# Nanobody variants against a FimD/PapC C-terminal domain-containing protein

The target was the FimD/PapC C-terminal domain-containing protein of Vitreoscilla massiliensis.

Target sequence: MAPYSGAAVKVKFETKRGYPVLISLAPEVSLPLGAEVLDENNEVVGMVGQGNQLYVRVSKVQGVLRIANAACKIVYDISDVSEQDQLIRLRGVCRNEEA

Starting nanobody, numbered sequentially rather than by an antibody scheme: QVQLVESGGGLVQAGGSLRLSCTASGRISGIIILAWFRQAPGKEREFLATVVPSDDSTYYMDSVKGRFTISRDKGKNTVYLQMDSLKPEDTAVYYCTALDLSDGFRLYWGQGTQVTVSS

This is the structural model for those sequences.
Amino acid sequence: MAPYSGAAVKVKFETKRGYPVLISLAPEVSLPLGAEVLDENNEVVGMVGQGNQLYVRVSKVQGVLRIANAACKIVYDISDVSEQDQLIRLRGVCRNEEA
Amino acid sequence: QVQLVESGGGLVQAGGSLRLSCTASGRISGIIILAWFRQAPGKEREFLATVVPSDDSTYYMDSVKGRFTISRDKGKNTVYLQMDSLKPEDTAVYYCTALDLSDGFRLYWGQGTQVTVSS
């Protein structure tokens, strides 16, 4: 593939279409390891990983995620993160509903 | 790219056992989660069980805990789902999934293998 200048080495269609984010939740939260993470459109954007970490690829710089098979919604905001990072790391809070 | 191929499905009587296999190929060094899902006709996909390749830790949903066992053979790049005490309600297409870290947190699915449990 002949990618654009300045991004040739990585073929960054995935980066331009989405941001890979690792969201760490508090250790006391119990999450189903391997469950799907959904966006506001109920589209699967990732998966629950080991250690209460969510592996997601989001297309917006802020939004709400929810975990299938759990009462957990996470609000995220990556609007102030540098584009040079290939993996964005956040701490998240699991909310049962937006009270 | 990761390709996942499930096998081992078939027809089995209630109370019986079946072992499913999922063989991963391609750029598999970045896989950090392997999981089994199933989908019965007219129903939404159901998460079942997970194994973490790095330390072989596992997780099971309550619906299959005690009856299903996930395991893997590192040398063959294969994950297994041992299904015991099968019920007609376990009839579904079973899918293997992988979360791949090296490809920007991509999820891969196999094409599935049919399991039919007759009463």
């Amino acid at each position: 593939m002949a990618p654009y200048s300045g991004a040739a080495v990585k073929v960054k269609f995935e980066t331009k279409r989405g941001y890979p984010v690792l969201i760490s939740l508090a250790p006391e939260v119990s999450l189903p390891l391997g469950a799907e993470v959904l966006d506001e459109n109920n589209e699967v954007v990732g998966m629950v990983g080991q250690g209460n970490q969510l592996y997601v690829r989001v297309s917006k710089v802020q939004g709400v995620l929810r975990i299938a098979n759990a009462a957990c919604k996470i609000v995220y905001d990556i609007s102030d993160v540098s584009e040079q990072d290939q993996l964005i790391r956040l701490r998240g809070v699991c909310r049962n509903e937006e009270a | 790219q990761v390709q996942l191929v499930e096998s081992g499905g078939g027809l089995v009587q209630a109370g019986g056992s079946l072992r499913l296999s999922c063989t991963a190929s391609g750029r598999i060094s970045g896989i950090i989660i392997l999981a089994w899902f199933r989908q019965a006709p007219g129903k939404e996909r159901e998460f079942l069980a997970t194994v973490v390749p790095s330390d072989d830790s596992t997780y099971y949903m309550d619906s299959v805990k005690g009856r299903f066992t996930i395991s893997r053979d590192k040398g063959k790049n294969t994950v297994y789902l041992q299904m015991d005490s099968l019920k007609p309600e376990d009839t579904a297409v079973y899918y293997c999934t992988a979360l791949d870290l090296s490809d920007g947190f991509r999820l891969y699915w196999g094409q599935g293998t049919q399991v039919t449990v007759s009463s």

All structures and binding outcomes below were computed, and none was measured.

## 1. Y59→H and R106→Q

Per the model, Y59→H with R106→Q probably impaired recognition of the target severely. In the starting nanobody, the initial working design, CDR2 residue Y59 lay against target P32 and L33, while CDR3 residue R106 sat near the like-charged target R57. The variant had no reliable binding pose, so any relief of repulsion evidently failed to compensate for what was lost.

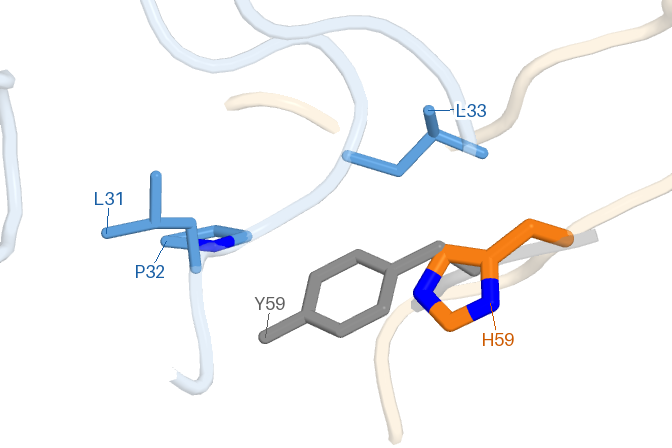
Y59→H beside target L31, P32 and L33, with the old side chain gray, the new one orange and target residues blue. Dashes in these pictures mark polar contacts in a single prediction; a bond that most other predictions lack is treated as absent in the text.

## 2. I33→V and Y59→T

With I33→V and Y59→T installed, the nanobody was predicted to be a far inferior binder. Its CDR1 residue I33 had touched target M47, and Y59 had covered target P32 and L33. Both replacements were smaller and may have left these nonpolar surfaces exposed, but the model could not place the variant confidently.

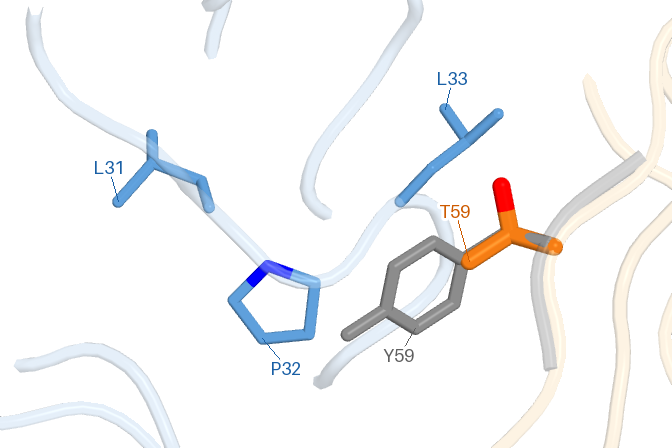
Y59→T near target L31, P32 and L33, with the variant overlaid on the earlier design's pose.

## 3. T50→H and F105→M

The next variant combined T50→H with F105→M, which greatly hurt predicted binding. Binder T50, in CDR2, had hydrogen-bonded to the backbone of target L33 and fitted against L33 and G34. Binder F105, in CDR3, had occupied a patch formed by target P20, V21, Y55 and L87. No dependable pose emerged. Histidine may have crowded the backbone, or flexible methionine may have replaced the ring poorly.

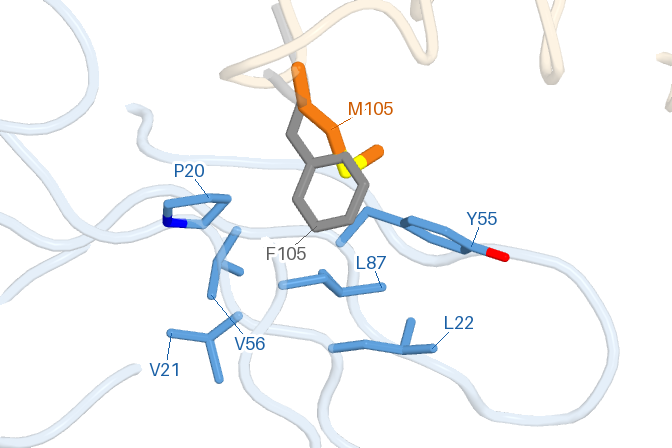
F105→M near target P20, V21, Y55 and L87, with the variant overlaid on the earlier design's pose.

## 4. S54→E and F105→L

According to the model, S54→E with F105→L probably impaired recognition. In the binder's CDR2, S54 had only grazed target Q50, and E54 made no lasting contact. Binder L105 retained target P20 and Y55 and reached V56, but lost V21 and L87. This suggested that leucine was too small to span the patch, although the added charge could also have contributed.

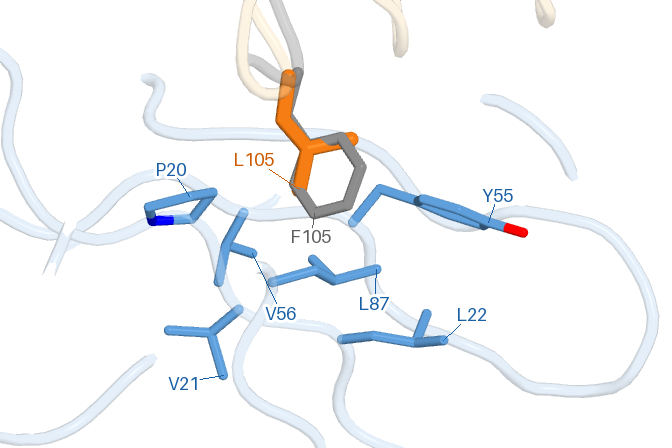
F105→L among target P20, V21, L22, Y55, V56 and L87.

## 5. G104→H

Carrying G104→H, the nanobody was predicted to be a roughly equivalent binder. This CDR3 position kept its backbone hydrogen bond to target R57, an interaction that needs no particular side chain. The histidine also met target P20, and binder R106 no longer lay close to target R57. Neither change brought a clear benefit, and the edit was not retained.

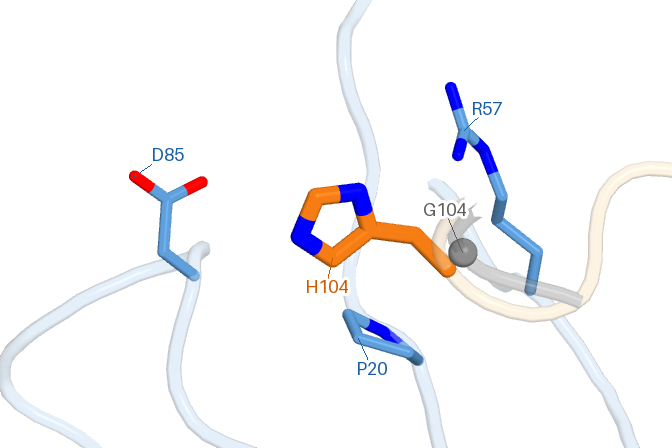
G104→H beside target P20, R57 and D85.

## 6. Y59→H

Y59→H was next examined alone, and it greatly hurt predicted binding. Where tyrosine had rested on target P32 and L33, histidine yielded no trustworthy pose. The edit was therefore sufficient to account for the failure of variant 1, leaving the effect of R106→Q unknown. The smaller, more polar ring presumably suited this nonpolar loop poorly.

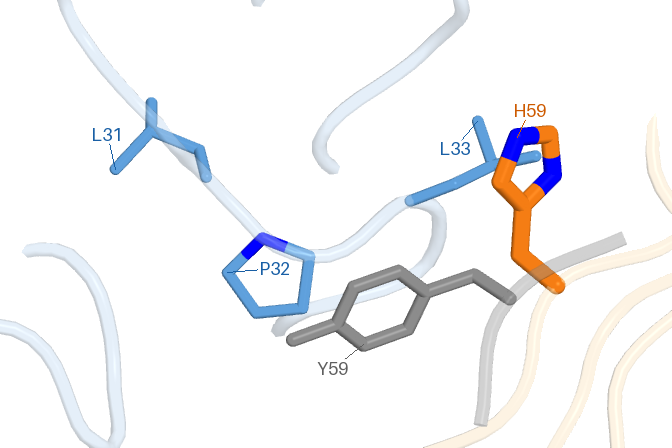
Y59→H beside target L31, P32 and L33.

## 7. D55→M

The model indicated that D55→M probably impaired recognition severely. Binder D55, in CDR2, had hydrogen-bonded to target Q50, and the variant could not be positioned with confidence. A carboxylate readily accepts a hydrogen bond from a glutamine amide, whereas methionine does so poorly, which plausibly explained the loss.

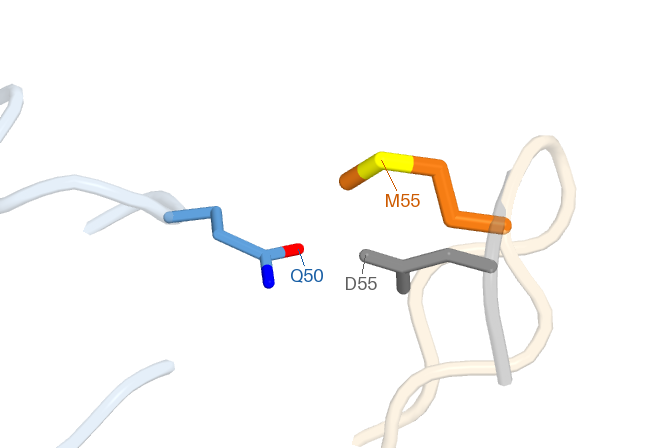
D55→M beside target Q50.

## 8. Y59→W

With Y59→W in place, the nanobody was expected to be an inferior binder. Tryptophan contacted target P32 and L33 just as tyrosine had, so the contacts did not explain the decline. It was less damaging than histidine, suggesting that a broad aromatic face helped here and that tyrosine had the better fit.

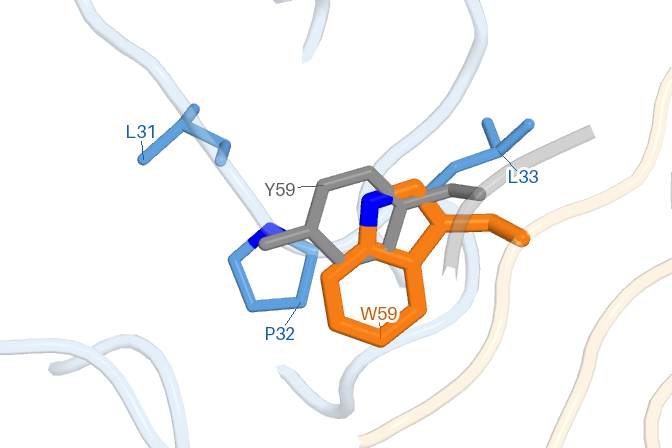
Y59→W beside target L31, P32 and L33.

## 9. L34→I

The next edit, L34→I in CDR1, helped predicted binding. Neither side chain consistently touched the target, so any effect was presumably indirect, perhaps through the support of neighboring binder residues. Binder R106 ceased to approach target R57, but that had also happened in variant 5 without a gain. This variant became the working design.

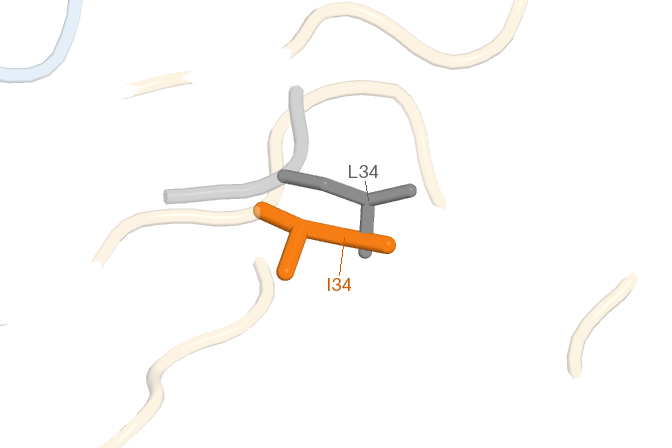
L34→I, with no target residue near enough to be drawn.

## 10. A35→F and T50→I

Per the model, A35→F with T50→I probably impaired recognition severely. Binder A35, in CDR1, had just brushed target G34, while binder T50 had fitted against target L33 and G34 and bonded to the L33 backbone. No reliable pose remained. Phenylalanine added bulk in a possibly tight space, and isoleucine lacked threonine's hydroxyl, so either could have been responsible.

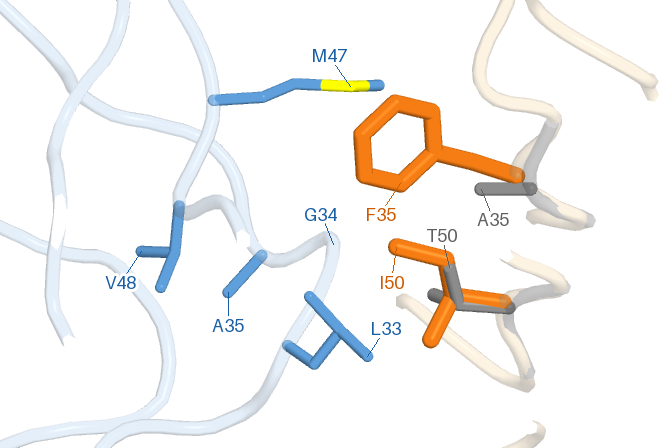
T50→I and A35→F near target L33, G34, A35 and M47, with the variant overlaid on the earlier design's pose.

## 11. L99→Q and F105→Y

With L99→Q and F105→Y installed, the nanobody was predicted to be a much poorer binder. In the working design, CDR3 residue L99 rested on target M47 and Y55, and F105 on target P20, V21, L22, Y55, V56 and L87. The variant's placement was uncertain. Both edits brought polar groups to largely nonpolar surfaces, where burial without a hydrogen-bond partner would be costly.

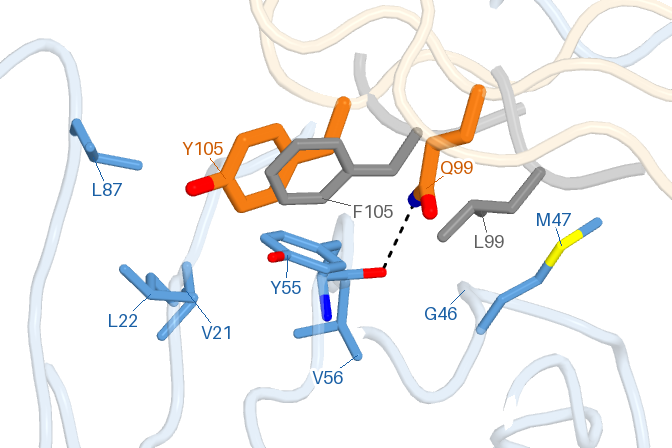
F105→Y and L99→Q near target V21, L22, M47, Y55, V56 and L87.

## 12. I28→T and S57→T

The next pair, I28→T and S57→T, helped predicted binding. Binder position 28, in CDR1, had no persistent target contact before or after. In CDR2, S57 had hydrogen-bonded to target Q50 in the starting nanobody but only skimmed it in the working design, and T57 restored the bond. Threonine's branching may have held the hydroxyl in place, although neither edit was tested alone. Both joined L34→I in the working design.

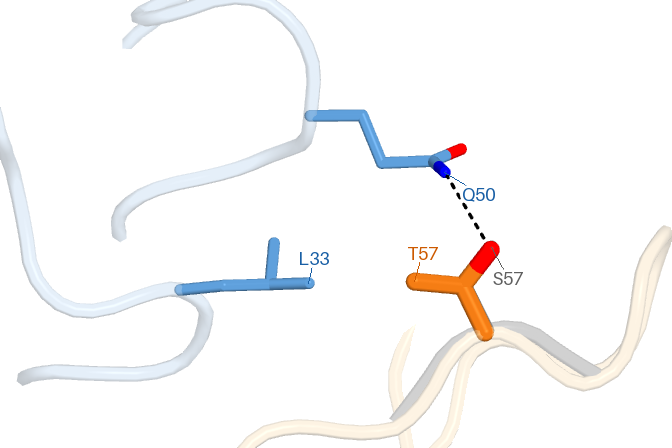
S57→T beside target L33 and Q50.

## 13. L99→T and R106→V

According to the model, L99→T with R106→V probably impaired recognition severely, and no convincing pose was found. Binder R106 no longer had a stable target contact to lose, whereas L99 still lay on target M47 and Y55. As in variant 11, a polar replacement for this leucine was a likely cause, though it was not isolated.

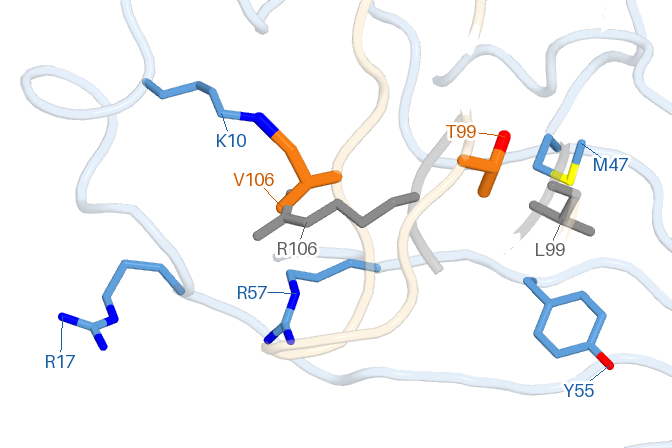
L99→T and R106→V near target R17, M47, Y55 and R57.

## 14. A35→T

Carrying A35→T, the nanobody was predicted to be an inferior binder. The alanine had lightly touched target G34 and M47. Threonine formed a hydrogen bond to the backbone of target G34, and binder F47 gained contact with target P32, so the contacts offered no direct explanation. The position may have had little room for anything larger than a methyl group.

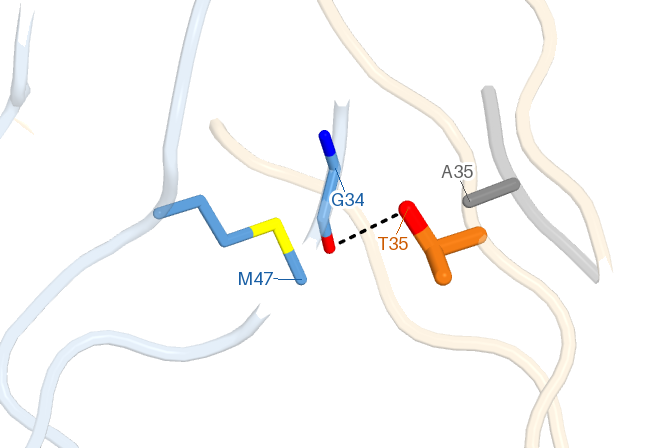
A35→T beside target G34 and M47.

## 15. T50→L

The single edit T50→L greatly hurt predicted binding. Leucine still touched target L33 but lost the hydrogen bond to its backbone and the contact with target G34. Binder F47 exchanged target A35 for L33, and binder V52 and D55 both lost their contacts with target Q50. The larger side chain apparently displaced CDR2, consistent with the failures of the variants containing H50 and I50.

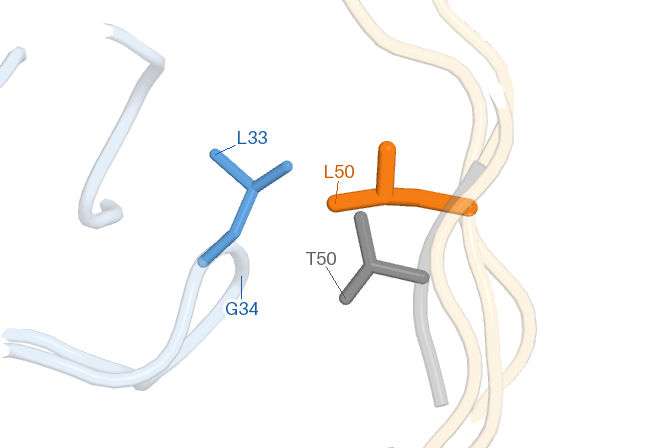
T50→L beside target L33 and G34.

## 16. D55→L

Per the model, D55→L probably impaired recognition severely. The hydrogen bond to target Q50 gave way to a glancing contact. In the binder's framework, F37 lost target M47 and F47 gained target P32. Together with D55→M, this suggested that position 55 needed a hydrogen-bond acceptor.

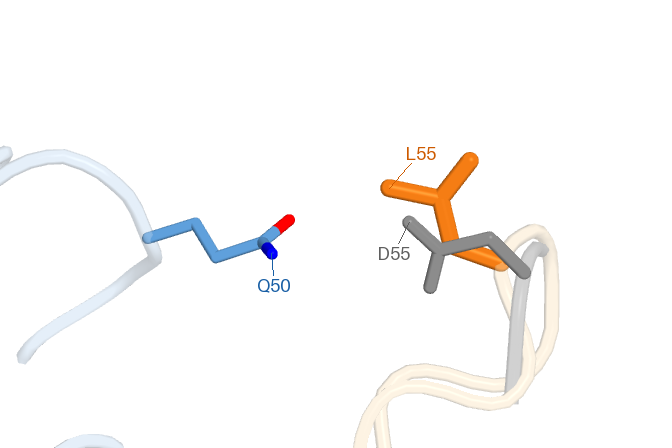
D55→L beside target Q50, with the old binder overlaid on the new pose.

## Final design and target preferences

Variant 12, carrying I28→T, L34→I and S57→T, was the best design overall. It was predicted to bind better than the starting nanobody, with a moderately confident interface.

Final sequence: QVQLVESGGGLVQAGGSLRLSCTASGRTSGIIIIAWFRQAPGKEREFLATVVPSDDTTYYMDSVKGRFTISRDKGKNTVYLQMDSLKPEDTAVYYCTALDLSDGFRLYWGQGTQVTVSS

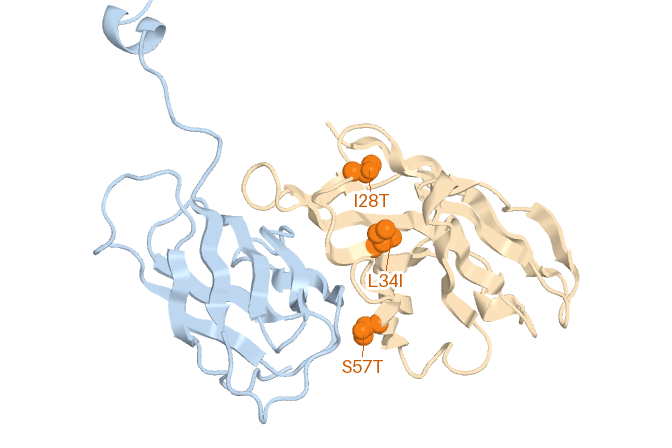
The final complex, with the target pale blue, the binder pale orange and side chains that differ from the start as orange spheres.

The predictions favored a close-fitting CDR2 with its hydrogen bonds intact: small, hydroxyl-bearing T50 against target L33 and G34, and polar D55 and T57 facing target Q50. Tyrosine was preferred at binder position 59, over target P32 and L33. Alanine was preferred at binder position 35 and isoleucine, for unclear reasons, at 34.

In CDR3, the predictions favored nonpolar L99 on target M47 and Y55, and aromatic F105 across target P20, V21, Y55, V56 and L87, although this evidence came only from paired edits. Binder position 104 tolerated histidine. The framework salt bridge from binder R45 to target E36 and the packing of binder F37 and F47 persisted in the final model, but these residues were never edited.

The predictions argued against added bulk at binder positions 35 and 50, nonpolar residues at 55 and the tested replacements for Y59. More tentatively, they disfavored polar residues at 99 and smaller or more polar ones at 105.